The surface this binder covers, on an aspartyl protease from the TACK group, brings together a short helical stretch, several strands and nearby loops. Hydrophobic side chains lie there among polar and charged ones. The binder is a nanobody of 114 residues.

Target sequence: MLEPLIRENDMGKTMITIKLYGPSGTAELESLVDTGVTFTKISRSLASKIGLKPKRNILTQVATGEFVSRSAGTLEGELEGVKDLIPVVIGEDHEPAVIGYTTLEILGFKVNPITEKLESTHAVEY

Starting nanobody: QVQLVESGGGLVQAEGSLRLSCLVSGDIPNIDLAGWYRQAPGKQREFVARIIDLMPTAYADSVRGRFTISKDNSKKTLYLQMGSLQPEDTAVYYCRLHAYGEYWGQGTQVTVSS

Co-folded model of the target and the binder:
């Protein structure tokens, strides 16, 4: 279906705020959506603050195309009133946070590649 | 370049079973987000099953309990085990992969006779 050129720059111009619920607290994360990134990445500081418990290490791809091993787990995320368990990876504190496409898929959203706006997909999926 | 090739479709009698495979060719490390969709004649393509790494599998209500999605990262292959097949399951089945973009296979026909 869609060619590899999902959007004009493959960088998210879409900013969203997602609420994250961890065992030790909650946080709101305002971040760019990057549909070229599989998993939402949160900082080590944020993960520790809300008590994210890593389940395993996984191989992720950073913006430069390199693959890095990162600790990964799950926590509840909420976007526009839709709440569900989402996968996250832990990045270093100097790295920007990013909302990945698995989070959007799970919560029933997509970024319209022409308008760069968030759209609901609940009528079509899940 | 990433390509998806479905196989395993065919003609089967009601209550029978089929196993679909989707071979992913190209330079990807893992199948992280993938799924199966289907399209019956005259209908829109509909969701069947999805696998996301770290997450429980998800299924359409119409297939829950009868179909099982799985993957084998070492073989770069996504599977759909279909049991208790009914004529209403007749469709072209497509695999979908999200990696640097969205990729679809060409589809494999599944026909369930009564």
């Amino acid at each position: 279906m869609l060619e590899p050129l999902i959007r004009e720059n493959d960088m998210g111009k879409t900013m969203i705020t997602i609420k994250l619920y961890g065992p030790s607290g909650t946080a709101e994360l305002e971040s760019l959506v990057d549909t070229g990134v599989t998993f939402t990445k949160i900082s080590r500081s944020l993960a520790s603050k809300i008590g994210l418990k890593p389940k395993r290490n996984i191989l992720t791809q950073v913006a430069t195309g390199e693959f890095v091993s990162r600790s990964a787990g799950t926590l509840e995320g909420e976007l526009e009133g839709v709440k569900d368990l989402i996968p996250v990876v832990i990045g270093e504190d100097h790295e920007p946070a990013v909302i990945g496409y698995t989070t959007l898929e799970i919560l029933g959203f997509k970024v319209n590649p022409i308008t760069e706006k968030l759209e609901s997909t609940h009528a079509v999926e899940y | 370049q990433v390509q998806l090739v479905e196989s395993g479709g065919g003609l089967v009698q009601a209550e029978g079973s089929l196993r679909l495979s989707c071979l992913v060719s190209g330079d990807i490390p893992n199948i992280d987000l993938a799924g199966w969709y289907r399209q019956a004649p005259g209908k829109q393509r509909e969701f069947v099953a999805r696998i996301i790494d770290l997450m429980p599998t998800a299924y359409a209500d119409s297939v829950r309990g009868r179909f099982t999605i799985s993957k084998d990262n070492s073989k770069k292959t996504l599977y759909l085990q279909m049991g208790s097949l009914q004529p209403e399951d007749t469709a072209v089945y497509y695999c979908r992969l999200h990696a640097y973009g969205e990729y679809w296979g060409q589809g494999t026909q599944v026909t369930v006779s009564s």

Residues are numbered sequentially along each chain, not by an antibody scheme. All structures and outcomes here are computed predictions, and none is a laboratory measurement. Each round makes a substitution in the working design, the best nanobody so far, and is judged against it.

## Round 1: A99W

The binder's A99, in CDR3, has no lasting contact with the target. Is there any binding benefit from A99W?

No benefit is predicted, and no harm. The tryptophan only grazes the target's Q61, probably too lightly to matter. The working design keeps alanine.

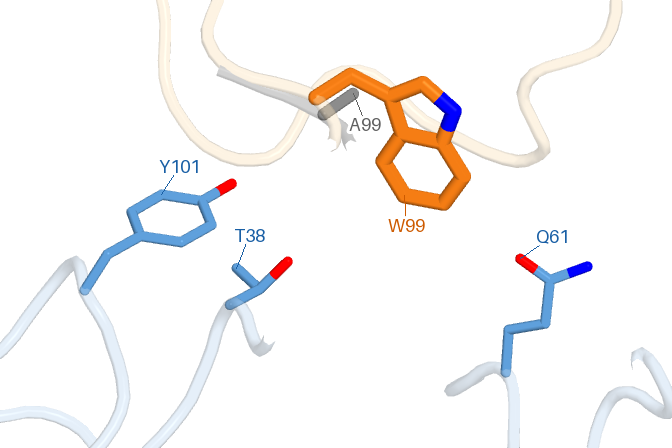
A99W near target T38, Q61 and Y101, with the old side chain gray, the new one orange and target residues blue. In every panel, a dashed line is a polar contact in that particular model; some don't hold up in repeat predictions, and the text doesn't count them.

## Round 2: R50T

R50, in the binder's CDR2, lies against the target's helical E105 and forms a salt bridge with it. What does R50T do to the interaction?

It loosens the predicted interaction greatly, and the nanobody can no longer be placed reliably. Threonine is short and neutral, so the likely cause is the lost pairing with the glutamate. R50 stays.

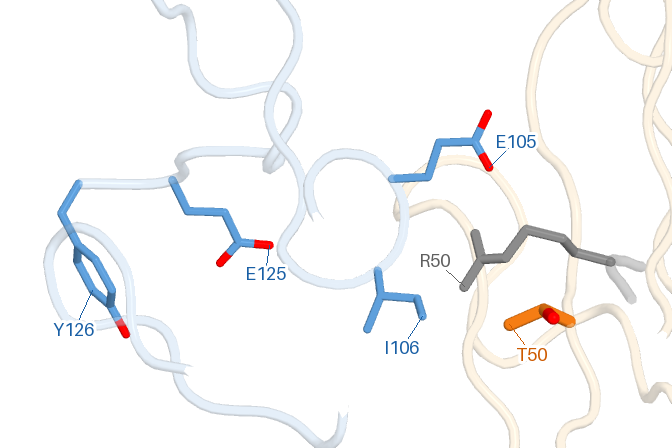
R50T with target E105, I106, E125 and Y126.

## Round 3: H98Y

The binder's H98, in CDR3, hydrogen-bonds to the backbone of target T35 and rests against target Y101. Is binding impaired by H98Y?

No, predicted binding is preserved. Tyrosine gives up the bond to T35 but still meets Y101, which suggests that a ring there is enough in this design. With nothing gained, histidine remains.

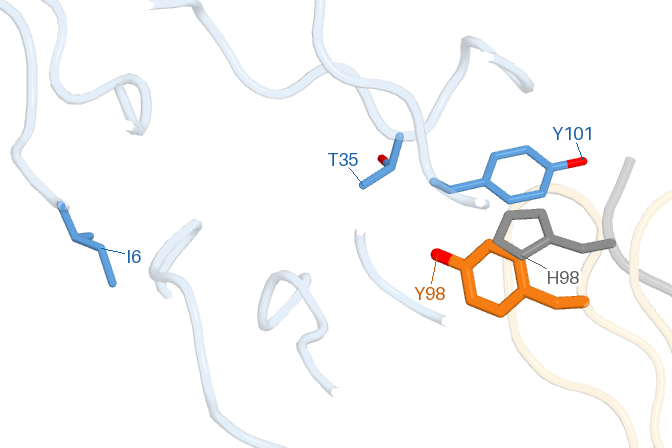
H98Y with target I6, T35 and Y101.

## Round 4: H98F

Phenylalanine offers a ring with no polar atoms in place of the same histidine, the partner of target T35 and Y101. In which direction does H98F shift affinity?

In neither; predicted affinity is about unchanged. F98 leans on Y101 and hydrogen-bonds to it through the binder's backbone, while binder D53 picks up contact with target F39. These may offset the lost T35 bond, but the substitution is not kept.

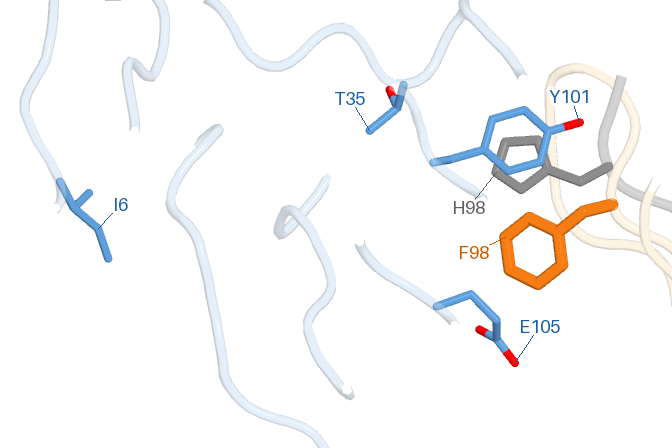
H98F with target I6, T35, Y101 and E105.

## Round 5: A58F

A58, in the binder's CDR2, makes no consistent contact with the target. Does A58F help or hurt?

Neither, according to the prediction. The phenylalanine finds no regular partner either, so its added hydrophobic surface apparently goes unused. Alanine is retained.

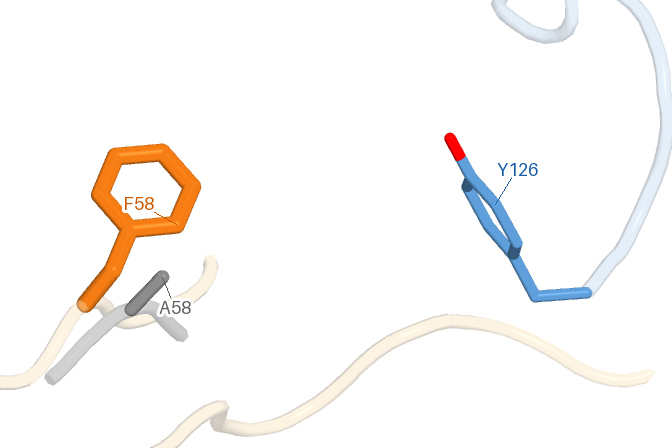
A58F with target Y126.

## Round 6: R96E

From CDR3, the binder's R96 also forms a salt bridge with target E105. Does R96E bring any binding benefit?

None; it is a predicted liability, and the modelled placement becomes uncertain. Reversing the charge probably turns attraction to E105 into repulsion. R96 stays.

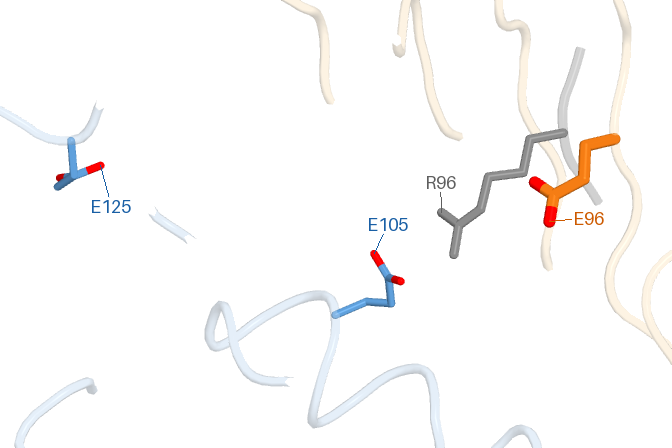
R96E with target E105 and E125.

## Round 7: L54P

The binder's L54, in CDR2, nestles among R56, I58, A72 and P87 on the target's strands. What does L54P do to the interaction?

The predicted interaction becomes much looser, with no dependable binding arrangement. Proline lacks leucine's reach and restricts the backbone, so it may both underfill this patch and distort the loop. Leucine is kept.

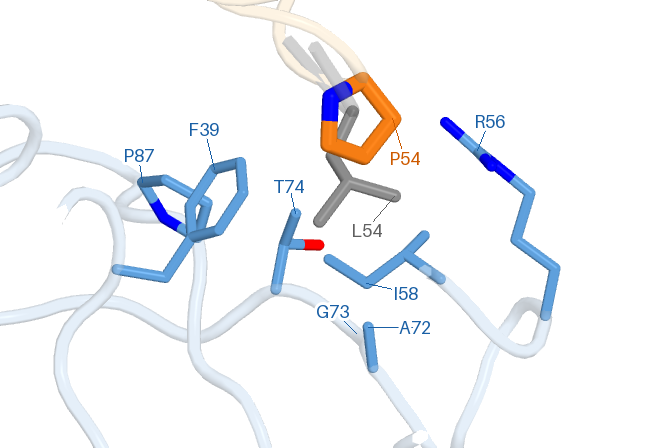
L54P, laid onto the earlier design's pose, with target F39, R56, I58, A72, G73, T74 and P87.

## Round 8: I52M

I52, in the binder's CDR2, sits against T102 and I106 of the target's helix. Is binding impaired by I52M?

Yes, predicted binding is impaired, and the nanobody's position is left in doubt. Methionine is hydrophobic too, but longer and more flexible, so isoleucine's compact, branched shape may be what fits. The substitution is dropped.

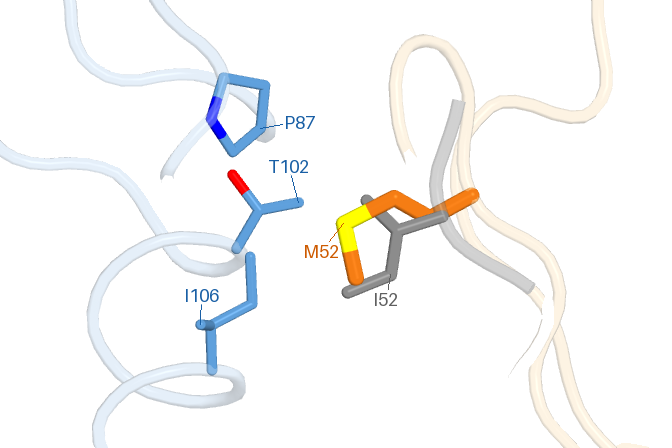
I52M with target P87, T102 and I106.

## Round 9: I52R

Arginine is next to replace the binder's isoleucine beside target T102 and I106. Which way does I52R move affinity?

Downward; predicted affinity drops sharply, and no trustworthy pose emerges. A long, charged side chain probably suits this largely nonpolar spot in neither shape nor chemistry. I52 remains.

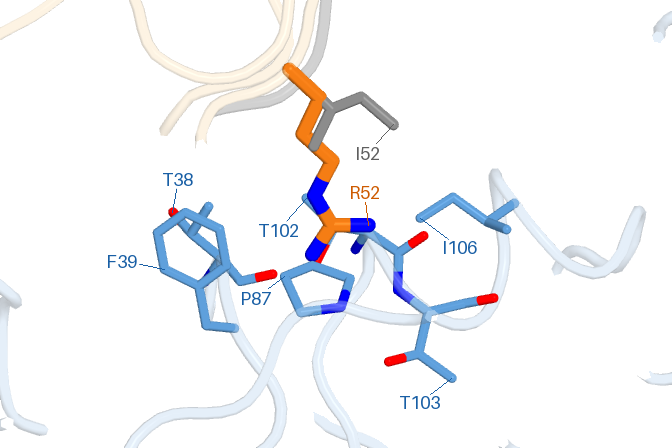
I52R, laid onto the earlier design's pose, with target T38, F39, P87, T102, T103 and I106.

## Round 10: D53W

The binder's D53, in CDR2, makes a salt bridge with R56 on a target strand. Does D53W help or hurt?

It hurts predicted binding, and the complex is no longer modelled with confidence. Tryptophan removes the charge and adds much bulk, and either could be responsible. Aspartate stays.

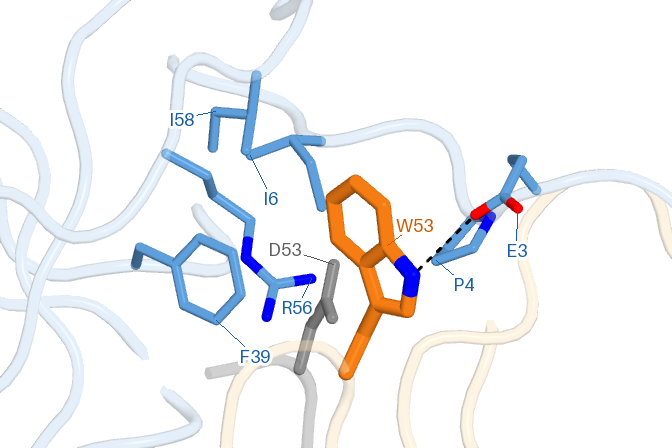
D53W with target E3, P4, I6, F39, R56 and I58.

## Round 11: I52S

Serine puts a small, polar side chain where the binder's I52 meets target T102 and I106. Is any binding benefit expected from I52S?

None; it is a predicted setback that leaves the pose unresolved. Serine probably leaves a gap against the helix. Together with methionine and arginine, it points to a need for both isoleucine's shape and its hydrophobicity, and I52 is kept.

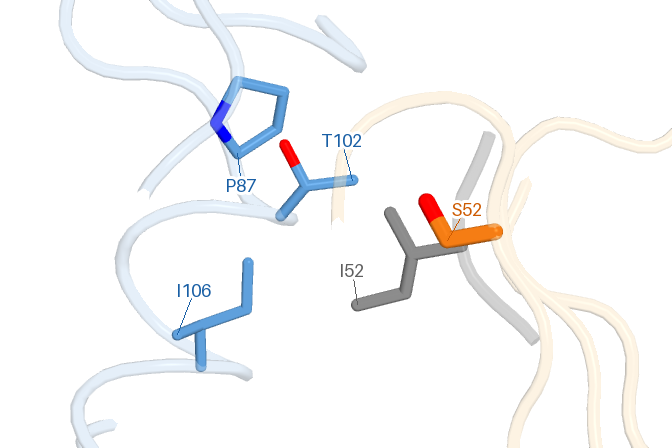
I52S, laid onto the earlier design's pose, with target P87, T102 and I106.

## Round 12: Y100G

The binder's Y100, in CDR3, lies against target Q61 and hydrogen-bonds to it. What does Y100G do to the interaction?

It tightens the predicted interaction. Glycine makes no persistent contact here, so the contacts do not explain the gain. Removing the ring may relieve crowding or let the loop settle differently. Y100G enters the working design.

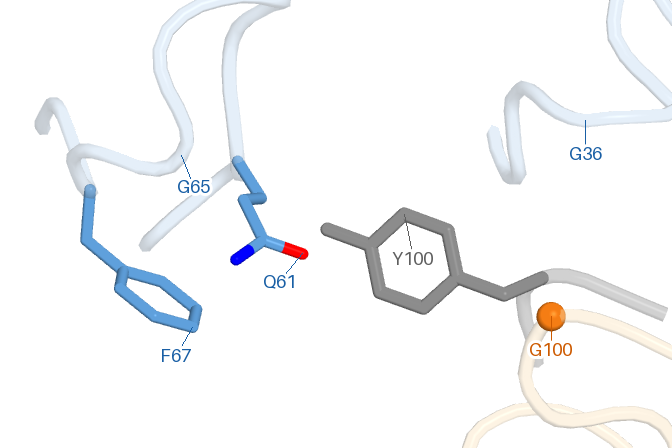
Y100G with target G36, Q61, G65 and F67.

## Round 13: D32E

In the working design, D32 of the binder's CDR1 touches T38 on a target loop. Is binding impaired by D32E?

Not at all; predicted binding is enhanced. E32 hydrogen-bonds to target T38, T60 and the backbone of Q61, and lies against F39 and F67. Nearby, binder I28 reaches target F67, and binder N30 meets target L59 and bonds to its backbone. A backbone hydrogen bond from binder H98 to target Y101 is lost.

The charge is unchanged, so the gain likely comes from an extra methylene that carries the carboxylate to more partners. D32E is carried forward.

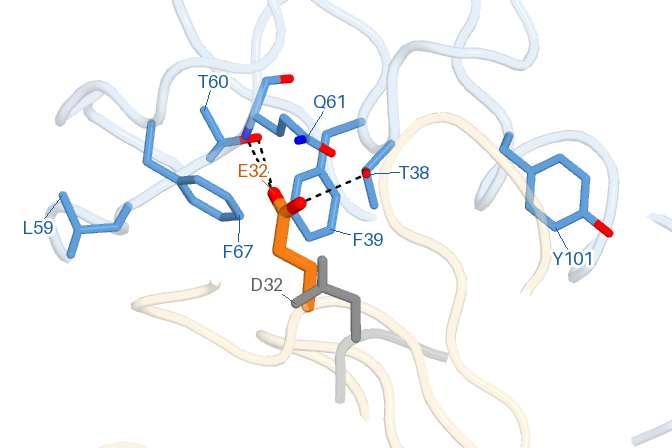
D32E with target T38, F39, L59, T60, Q61, F67 and Y101.

## Round 14: R50H

The binder's R50 still lies against target E105 and forms its salt bridge. In which direction does R50H shift affinity?

Steeply downward in the prediction, with no reliable placement of the nanobody. Histidine is shorter than arginine and mostly neutral at physiological pH. Like threonine, it probably cannot supply the reach and charge that suit E105. R50 is retained.

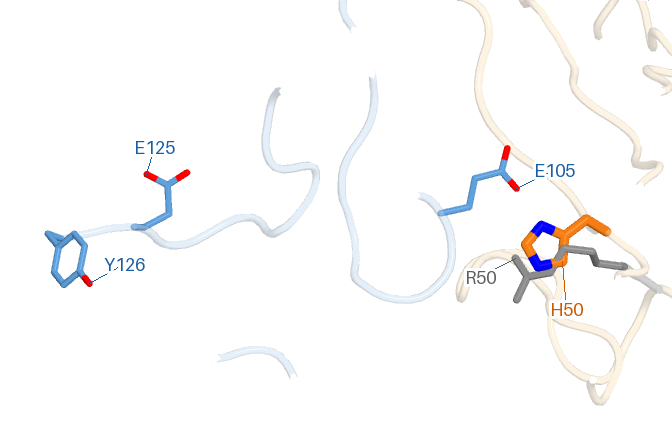
R50H with target E105, E125 and Y126.

## Round 15: L33N

L33, in the binder's CDR1, rests on Y101 and T102 of the target's helix. Does L33N help or hurt?

It helps predicted binding. N33 hydrogen-bonds to target T102 and E105. Binder I52 also gains contact with target F39, and binder H98 now touches and bonds to target T38, while binder E32 loses its own bond to T38. An amide of roughly leucine's size seems to satisfy polar groups that leucine could only cover. L33N joins the working design.

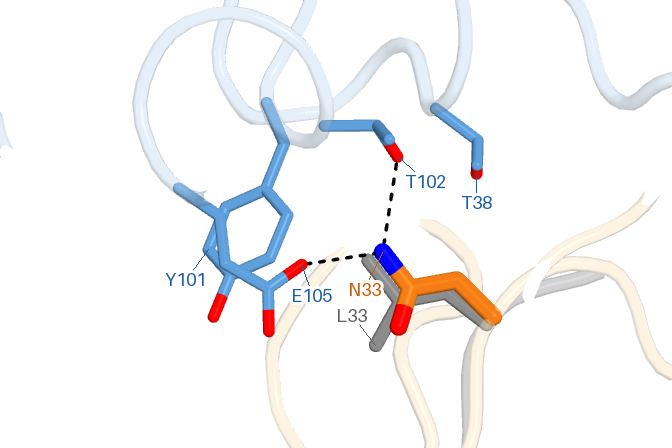
L33N with target T38, Y101, T102 and E105.

## Round 16: H98Q

The binder's H98 now hydrogen-bonds to target T38 and the backbone of T35, and fits against T38 and Y101. Is there any binding benefit from H98Q?

None; it weakens predicted binding. Glutamine keeps only the contact with Y101, and a hydrogen bond from binder E102 to that tyrosine disappears too. Tyrosine and phenylalanine were tolerated here, so a ring may matter, although they were tried before H98 had engaged T38. Histidine stays.

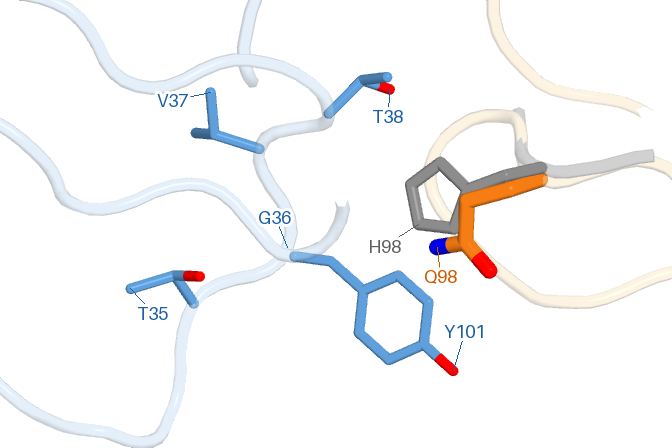
H98Q with target T35, G36, V37, T38 and Y101.

## Round 17: N30D

The binder's N30, in CDR1, touches target L59 and F67 and hydrogen-bonds to the L59 backbone. What does N30D do to the interaction?

It loosens the predicted interaction severely. D30 has no stable contact, binder I28 leaves target F67, and binder E32 lets go of target T60. Aspartate cannot donate a hydrogen bond as asparagine's amide can, and its charge may be unwelcome near these hydrophobic residues and the binder's own E32. N30 is kept.

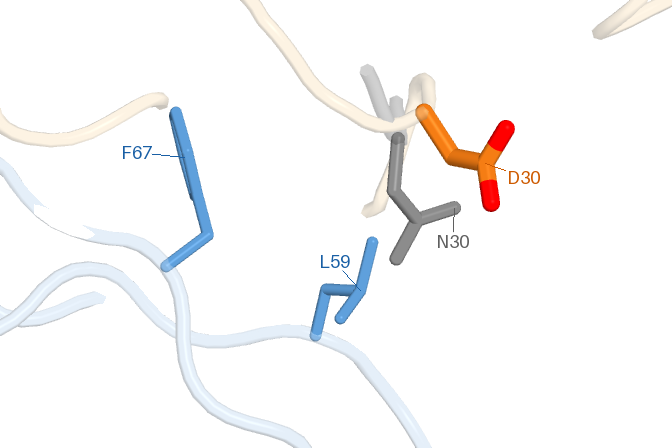
N30D with target L59 and F67.

## Round 18: L54W

The binder's L54 occupies the strand patch formed by target R56, I58, A72, G73 and P87. Is binding impaired by L54W?

Yes, predicted binding is impaired. Tryptophan keeps those neighbours, adds target F39 and hydrogen-bonds to the G73 backbone, but the nanobody shifts. Binder Y37 and Q44 now meet target E105 and P113, respectively. In CDR1, I28 and P29 lose target F67, and N30 loses its bond to target L59.

The larger ring probably fits only by displacing the nanobody, at a cost that outweighs its local gains. Leucine remains.

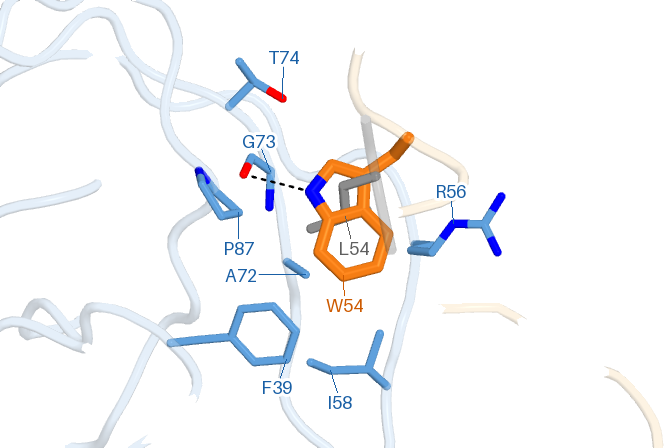
L54W with target F39, R56, I58, A72, G73, T74 and P87.

## What this target wants from a binder

The best design overall carries D32E/L33N/Y100G. It is predicted to bind far better than the starting nanobody, and its interface is modelled with confidence.

Final nanobody: QVQLVESGGGLVQAEGSLRLSCLVSGDIPNIENAGWYRQAPGKQREFVARIIDLMPTAYADSVRGRFTISKDNSKKTLYLQMGSLQPEDTAVYYCRLHAGGEYWGQGTQVTVSS

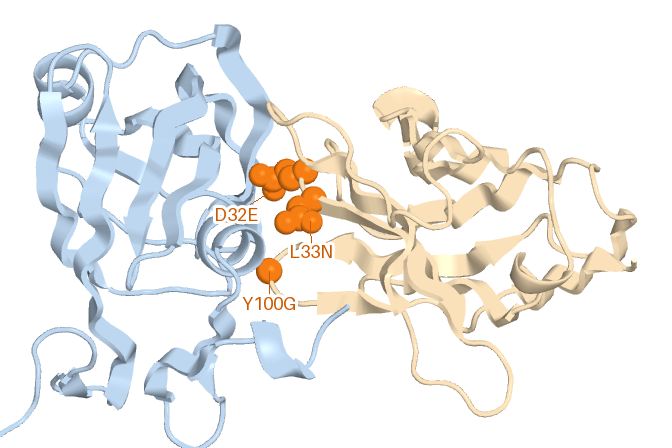
The whole final complex, with the target pale blue, the binder pale orange and the side chains that differ from the start as orange spheres.

Along the target's L59 to Q61 and F67, the predictions favor a closely fitted CDR1. The binder's I28 and P29 cover F67, position 30 wants a neutral amide beside the L59 backbone, and position 32 does better with glutamate's reach than with aspartate's.

At the target's helix, they favor asparagine at binder position 33 to bond with T102 and E105, and arginine at 96 to pair with E105. Arginine at binder position 50 is also worth keeping: both replacements were very costly, though its salt bridge is not among the final design's contacts.

In CDR2, they favor moderately sized hydrophobic side chains: I52 against target F39, T102 and I106, and L54 in the patch around target I58 and P87. The binder's M55, never varied, covers target L85 to P87. Aspartate is preferred to tryptophan at binder position 53, which ends up against target F39.

In CDR3, they favor histidine at 98, facing target T35, T38 and Y101, though other rings were tolerated early on. Glycine is preferred to tyrosine at 100, where the final design's backbone bonds to target Q61.

The predictions argue against a negative charge at binder position 30 or 96, a longer or more polar side chain at 52, and proline or tryptophan at 54. Large rings at 58 and 99, which hardly reach the target, bring no predicted gain.